# Substitutions in a nanobody against an Actinomyces YbjN domain protein

The target was this YbjN domain-containing protein from Actinomyces: MSTQPAVTLERVESWLTGEDLVFEHDDEGDIMVGFENCYFAFYMQAEGELLLARAYWRGRFPAEQMPELHDLADAHHQKAYGPRLSVLASQGDEGQETAILGTQMVEYVAQGRSDEQLAAFMDLVMRMNMRLFADIEERYPALVTWGDD

The starting binder was a 124-residue nanobody, numbered here sequentially along its chain: QVQLQESGGGLVQAGGSLRLSCATSTHLLFLYNMAWFRQAPGKEREFVAVLSNSGRRTDYANSVKNRFTISRDNAKNTVYLQMNSLKPEDTAVYYCAAQTGRSGFRLDEAYLNWGQGTQVTVSS

A model of the two together, with the target as the first chain:
């Protein structure tokens, strides 16, 4: 029986490099990819059987909006195939309580993937998350005020 | 490597309009901040316009505000610059540029991929 090559973070890096995307590693060797409006983290779980992609929208909500955000996440899950959308507690730059939106997509890769199959997963991760974040920015344009500039 | 090819330049009288196009080789255009720059003879290349990767934020050089509009069509992998009310001082080679979305809306020239440019000439 033929098998596909094992999926590794090095192969994820190769895909990123081929797309001219800049990435960094965190202290645990996981891949971090920044964009103006979000960032992604890629890592392996379950002894290399799962490839996880998480993304975090850069905008911050006042903590009192968490019930609305949970309703938003629930509505998203009722009508979309993905990604999984979570409302996460966080702190703003001045220590105030805030909420942020995070996502997750998971691929079972225990039997490996061809380069074309891995690229298809990476493509889907980028398309689904960026479409979701664009929809969020359309809904909450007042929060699209990144950084100090 | 993401490849960029500008088109749509030409000769136009003052007060006229042109639309520049920038065809890109990526099917993931929404990952990049896209920008236009221009360079007149004897001058340094200058910023014209930028569109954020999400498509929600734009910025323009003061000299072109309210006359130029940057836009894109993700399905066609193409970026546009609509130039209205053209003036002789808009005469330049216009370049399309792509950057991965770094933190902040500021372009970093070290990470830009550049097109070859298209000439725009505005006559009096």
């Amino acid at each position: 029986m033929s098998t596909q090559p094992a999926v590794t973070l090095e192969r994820v890096e190769s895909w990123l490099t081929g797309e001219d995307l800049v990435f960094e590693h965190d202290d645990e060797g996981d891949i971090m990819v920044g964009f103006e409006n979000c960032y992604f983290a890629f890592y392996m779980q379950a002894e290399g059987e799962l490839l996880l992609a998480r993304a975090y929208w850069r905008g911050r909500f006042p903590a009192e909006q968490m019930p609305e955000l949970h309703d938003l996440a629930d509505a998203h899950h009722q009508k979309a195939y993905g990604p999984r959308l979570s409302v996460l507690a966080s702190q703003g730059d001045e220590g105030q309580e805030t909420a942020i939106l995070g996502t997750q997509m998971v691929e079972y890769v225990a039997q490996g993937r061809s380069d074309e199959q891995l690229a298809a997963f990476m493509d889907l991760v980028m398309r689904m998350n960026m479409r979701l974040f664009a929809d969020i920015e359309e809904r909450y344009p007042a929060l699209v005020t990144w950084g100090d500039d | 490597q993401v490849q960029l090819q500008e088109s749509g330049g030409g000769l136009v009288q003052a007060g006229g309009s042109l639309r520049l196009s920038c065809a890109t080789s990526t099917h993931l255009l929404f990952l990049y901040n896209m920008a236009w720059f221009r360079q007149a003879p004897g001058k340094e290349r200058e910023f014209v316009a930028v569109l954020s990767n999400s498509g929600r934020r734009t910025d323009y050089a003061n000299s072109v505000k309210n006359r130029f509009t940057i836009s894109r069509d993700n399905a066609k992998n193409t970026v546009y610059l609509q130039m209205n009310s053209l003036k002789p001082e808009d005469t330049a080679v216009y370049y399309c540029a792509a950057q991965t979305g770094r933190s902040g809306f500021r372009l970093d020239e070290a990470y830009l991929n550049w097109g070859q440019g298209t000439q725009v000439t505005v006559s009096s």

The binder's CDR1 lay against a largely nonpolar patch formed by the target's helical W15, M126 and M130, loop residue L21 and strand residue F35. CDR2 reached target E36, N37 and E137, while CDR3 ran past target D20 to V22 and E36. All structures and binding effects below were computed, and none has been tested experimentally.

Round 1. R102F and F105L changed CDR3, where R102 had grazed target V22, E24, F35 and E36, and F105 had grazed E36. After these substitutions the binder was predicted to bind tighter, and it became the best design so far. F102 settled against target G34, L105 stayed marginal, and binder T100 gained a backbone hydrogen bond to V22. Glycine leaves room for a flat ring to lie on a strand, which may explain the gain, although neither substitution was tried alone.

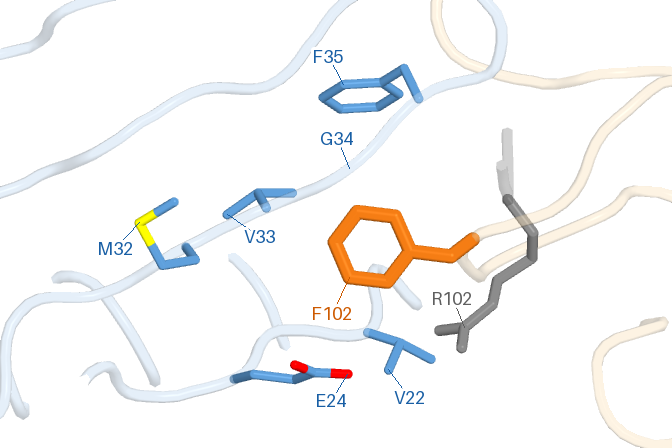
R102F beside target V22, E24, G34 and F35, with the old side chain gray, the new one orange and target residues blue. The close-ups each come from a single predicted structure, whose polar contacts are dashed; the text goes by what most predictions agree on, which may be fewer bonds.

Round 2. F30Y, N53D and G101P came together. F30 had rested on target M126, R127 and M130, N53 had hydrogen-bonded to N37, and G101 had brushed V22. Per the model, the trio probably impaired recognition severely, and it was dropped. No reliable complex emerged. An aspartate near target E36 or a stiffened CDR3 could have been responsible.

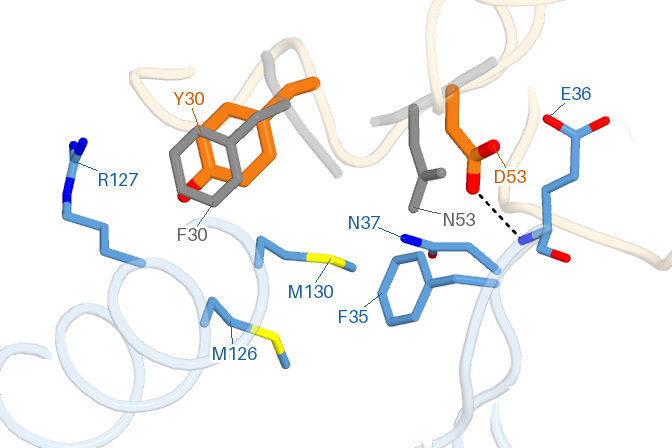
F30Y and N53D near target E36, N37, M126, R127 and M130.

Round 3. T100A and F102Q replaced the binder's contacts with target D20 and V22, and with G34, respectively. The modeled pair appeared to leave binding about the same and was not kept. Q102 lay against target L21, V22 and F35 and hydrogen-bonded to the backbone of V22 and G34. This perhaps offset the fading contact at position 100 and lost hydrogen bonds to target D123, N37 and E137.

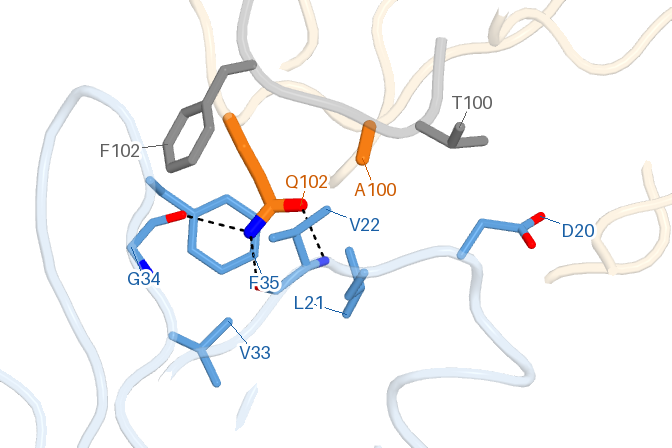
F102Q and T100A near target D20, L21, V22, G34 and F35, with the old binder superimposed on the new pose.

Round 4. N33F, R56L and F102Y altered all three CDRs. N33 had skimmed target E36, R56 had leaned on E137 and V144, and F102 on G34. Afterward the binder was expected to bind more loosely, so the set was discarded. F33 met E36, L56 retained only E137, and Y102 made a backbone hydrogen bond to G34 while binder T100 lost its bond to V22. Putting nonpolar side chains against glutamates may have been costly.

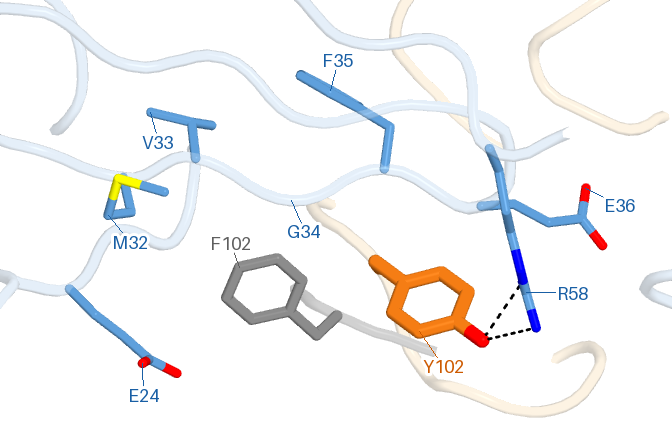
F102Y near target E24, G34, F35, E36 and R58.

Round 5. F102L and Y111Q replaced aromatic residues touching target G34 and V22, respectively. Per the model, they probably impaired recognition, and neither was retained. L102 still reached G34, but Q111 found no lasting partner, and binder S54 lost its hydrogen bond to target E137. Reduced aromatic coverage was one plausible cause.

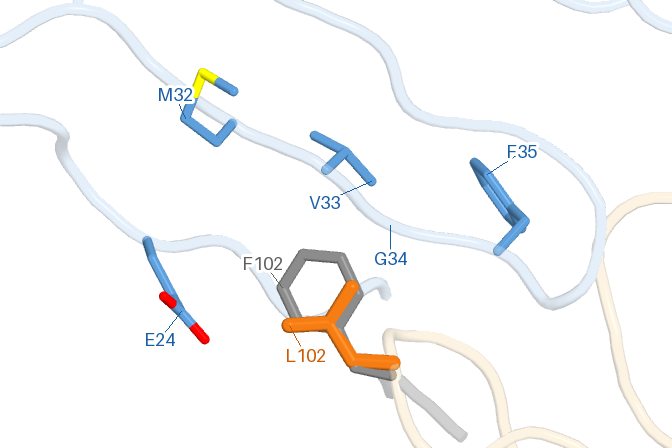
F102L beside target V33, G34 and F35.

Round 6. L31F changed a residue nestled among target F35, M126 and M130, and F102S removed the ring over G34. In the model, the pair appeared to impair binding greatly and was set aside. The binder could not be placed reliably. A larger residue at 31 may have crowded the patch just as position 102 lost surface.

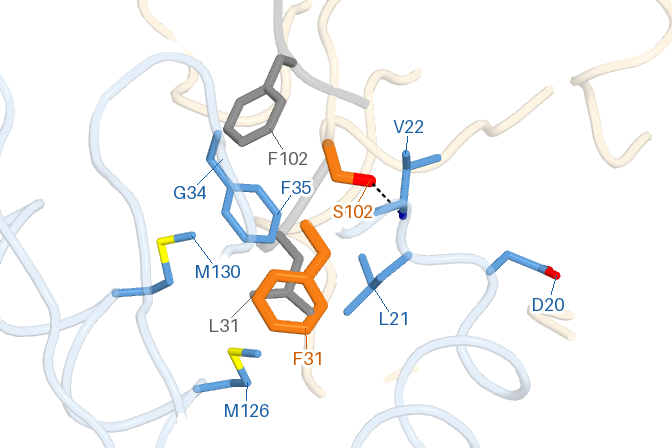
L31F and F102S near target L21, G34, F35, M126 and M130.

Round 7. F102A alone trimmed the side chain on target G34 to a methyl group. After it, the binder was predicted to bind more loosely, so phenylalanine stayed. A102 only grazed G34 and F35. Hydrogen bonds to target N37, E137 and V22 vanished, despite new ones to E19 and E36. This suggested that position 102 needed enough reach to engage the strand.

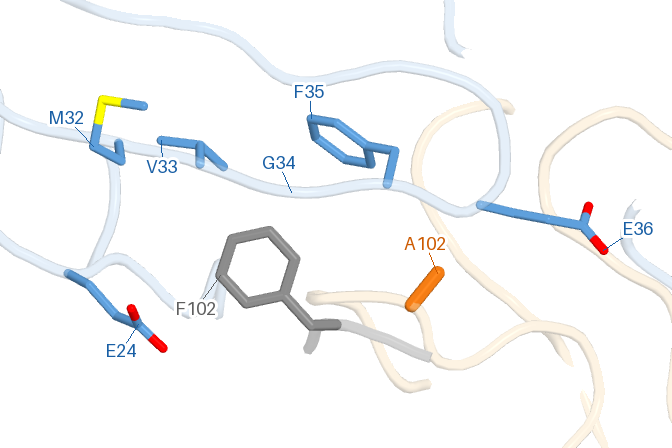
F102A beside target G34, F35 and E36.

Round 8. F30R and L31R replaced the CDR1 pair covering target F35, M126, R127 and M130. R57Y accompanied them, removing an arginine that had formed salt bridges with target E36 and D148. Per the model, recognition was probably badly impaired, and all were dropped. No dependable pose was found, plausibly because charges entered a nonpolar patch while favorable charge pairing was lost.

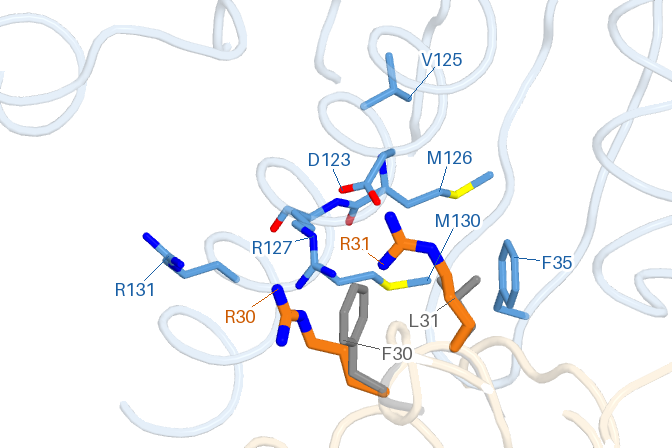
L31R and F30R near target F35, M126, R127, M130 and R131, with the variant superimposed on the earlier pose.

Round 9. N53H replaced the CDR2 asparagine hydrogen-bonded to target N37. The modeled substitution appeared to impair binding sharply and was not kept. H53 preserved that bond and added contact with M130, but binder S54 lost its bond to E137 and T100 lost its hold on D20 and V22. The bulkier ring may have shifted the binder, though the contacts did not fully explain so large a decline.

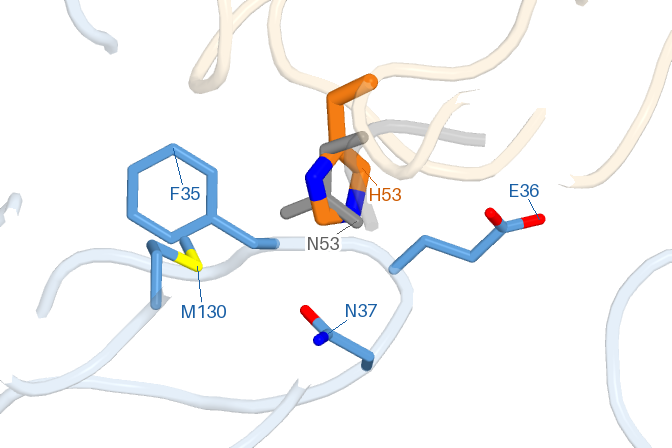
N53H among target F35, E36, N37 and M130.

Round 10. T26H, L31W and Y32R all fell in CDR1. T26 had brushed target E19, L31 had sat among F35, M126 and M130, and Y32 had touched L21 and hydrogen-bonded to the E19 backbone. Afterward the binder was expected to bind far more loosely, and the set was rejected. The model offered no trustworthy arrangement. Tryptophan may have been too large, or arginine a poor neighbor for target L21.

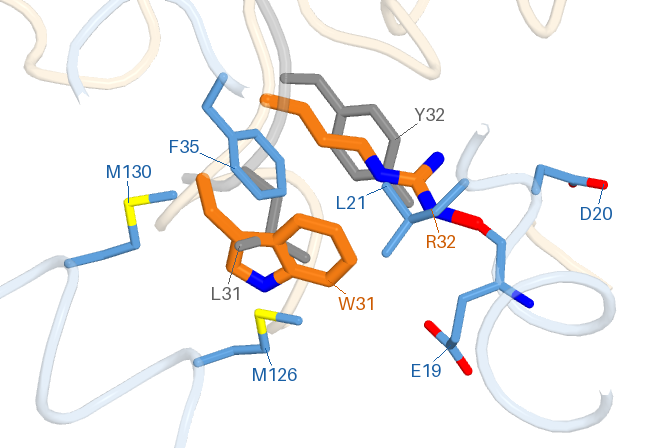
L31W and Y32R near target E19, L21, F35, M126 and M130.

Round 11. L31P changed the same leucine, while S52D and G104R changed residues lightly touching target E36. Per the model, these probably damaged recognition heavily, and none was carried forward. The binder's position was again uncertain. Proline could have distorted CDR1, and D52 could have repelled E36.

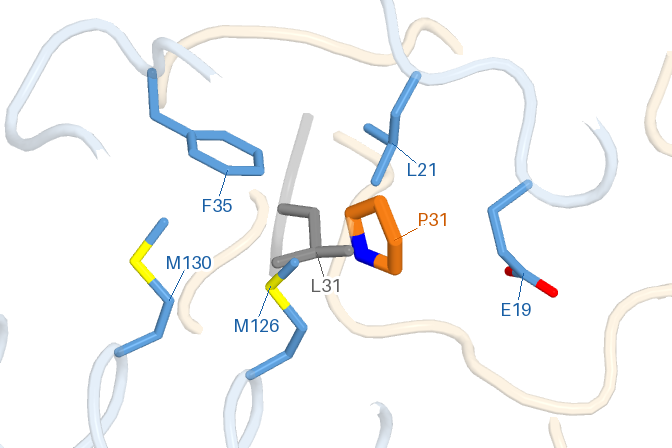
L31P near target L21, F35, M126 and M130.

Round 12. A110G altered a CDR3 residue with no persistent target contact. The modeled substitution appeared to enhance binding, giving a new best design so far. G110 also stayed clear of the target, but binder T100 moved from D20 and V22 to F35, F102 reached Y39, and L31 regained L21, while Y111 left V22. Glycine's backbone freedom may have let the loop reseat.

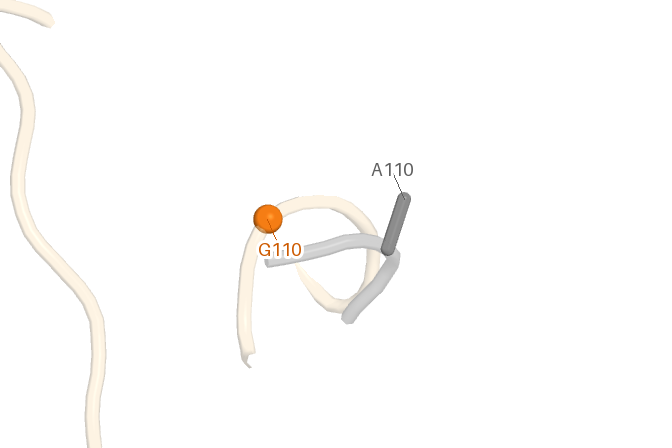
A110G, with no target residue close enough to be drawn.

Round 13. L28E, F30W and F102S came together. L28 had touched target W15 and R127, and F30 had covered M126, R127 and M130. F102 now lay against target G34, F35 and Y39, with its backbone hydrogen-bonded to target R58. After these substitutions the binder was predicted to bind much more loosely, and they were dropped. E28 formed a salt bridge with R127 but left W15, W30 slid toward R131 and A134, and S102 touched F35 and bonded to the V22 backbone. The binder's N-terminus also released D20. The new polar bonds apparently could not replace the lost contacts.

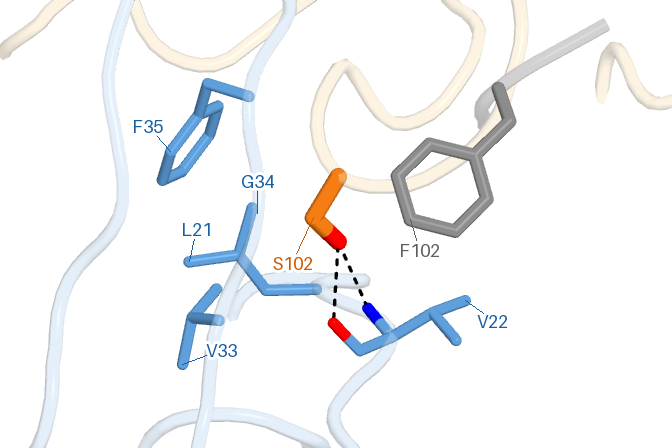
F102S near target L21, V22, G34 and F35, with the old binder superimposed on the new pose.

Round 14. F30G removed the ring from target M126, R127 and M130, and R56T shortened the residue lying on E137 and V144. Per the model, the pair probably left recognition intact, and the best design so far stood. G30 merely skimmed M130, while T56 hydrogen-bonded to E137. Either a gain at 56 balanced a loss at 30, or the ring mattered less than its contacts suggested.

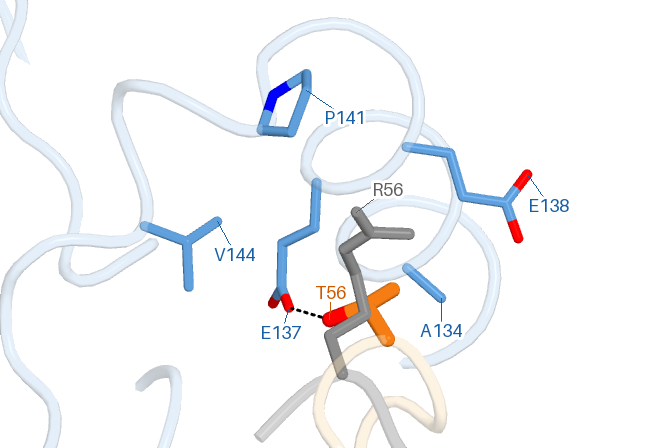
R56T beside target A134, E137, E138 and V144.

Round 15. R56T, again replacing the arginine on target E137 and V144, was combined with T58S and Q99T, at binder positions without steady target contact. The modeled combination appeared to enhance binding and became the best design so far. T56 again hydrogen-bonded to E137, while S58 and T99 stayed off the target. Binder L28 gained E19, and N33 and F102 gained E36, although F102 left Y39. The short hydroxyl side chain plausibly suited E137, but indirect help from the other substitutions could not be excluded.

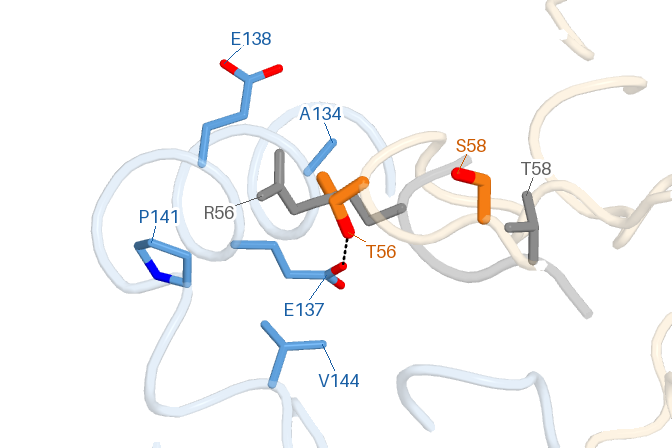
R56T and T58S near target A134, E137 and V144.

Round 16. F30R alone replaced the ring on target M126, R127 and M130. After it, the binder was expected to bind far more loosely, so F30 stayed. R30 retained only M130 and came close to target R131, and binder S54 lost its bond to E137. Since glycine had been tolerated here alongside R56T, charge repulsion seemed a likelier cause than loss of the ring alone.

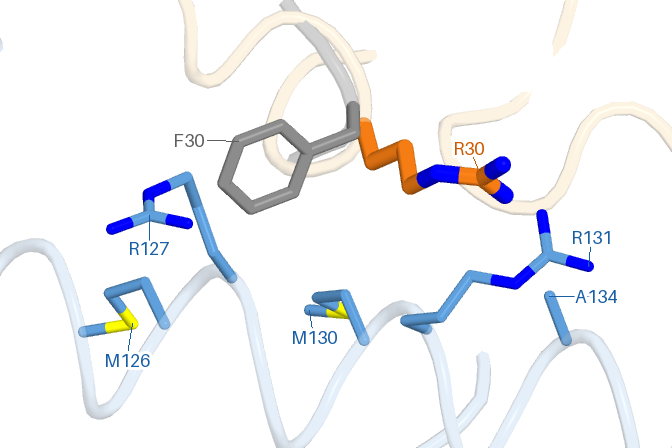
F30R near target M126, R127, M130 and R131.

The best design overall came from round 15 and carried R56T, T58S, Q99T, R102F, F105L and A110G. Its interface was modeled with confidence, and it was predicted to bind far better than the start.

Its sequence was: QVQLQESGGGLVQAGGSLRLSCATSTHLLFLYNMAWFRQAPGKEREFVAVLSNSGTRSDYANSVKNRFTISRDNAKNTVYLQMNSLKPEDTAVYYCAATTGFSGLRLDEGYLNWGQGTQVTVSS

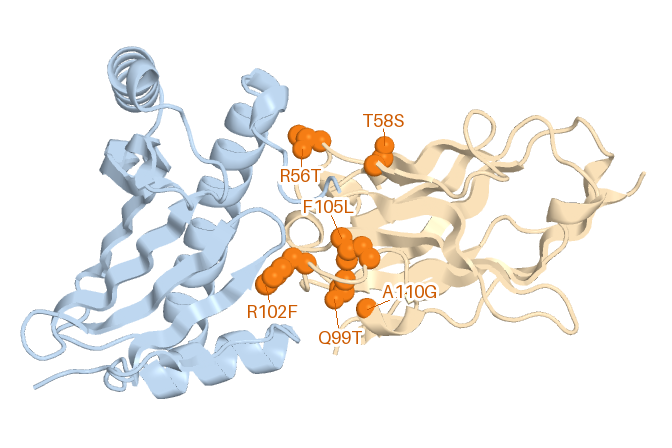
The final complex, with the target pale blue, the binder pale orange and side chains differing from the start as orange spheres.

The predictions favored nonpolar CDR1 residues over the target's central patch: L28 on W15, F30 on M126 and M130, and L31 among L21, F35 and both methionines. Every variant replacing L31 fared far worse, though each included other substitutions. In CDR3 they favored phenylalanine at 102, against the target's G34 to E36 stretch, and glycine at 110. Glutamine at 102 held level in one pairing.

Around that core, the predictions favored compact hydrogen-bonding residues in CDR2, with N53 facing target N37 and S54 and T56 facing E137. The best design also kept binder R57 paired with target E36, and H27, Y32 and N113 bonded to D123, the E19 backbone and D20, respectively. The clearest things to avoid were positive charge at 30 near target R131, a bulky histidine at 53, and a side chain as small as alanine at 102.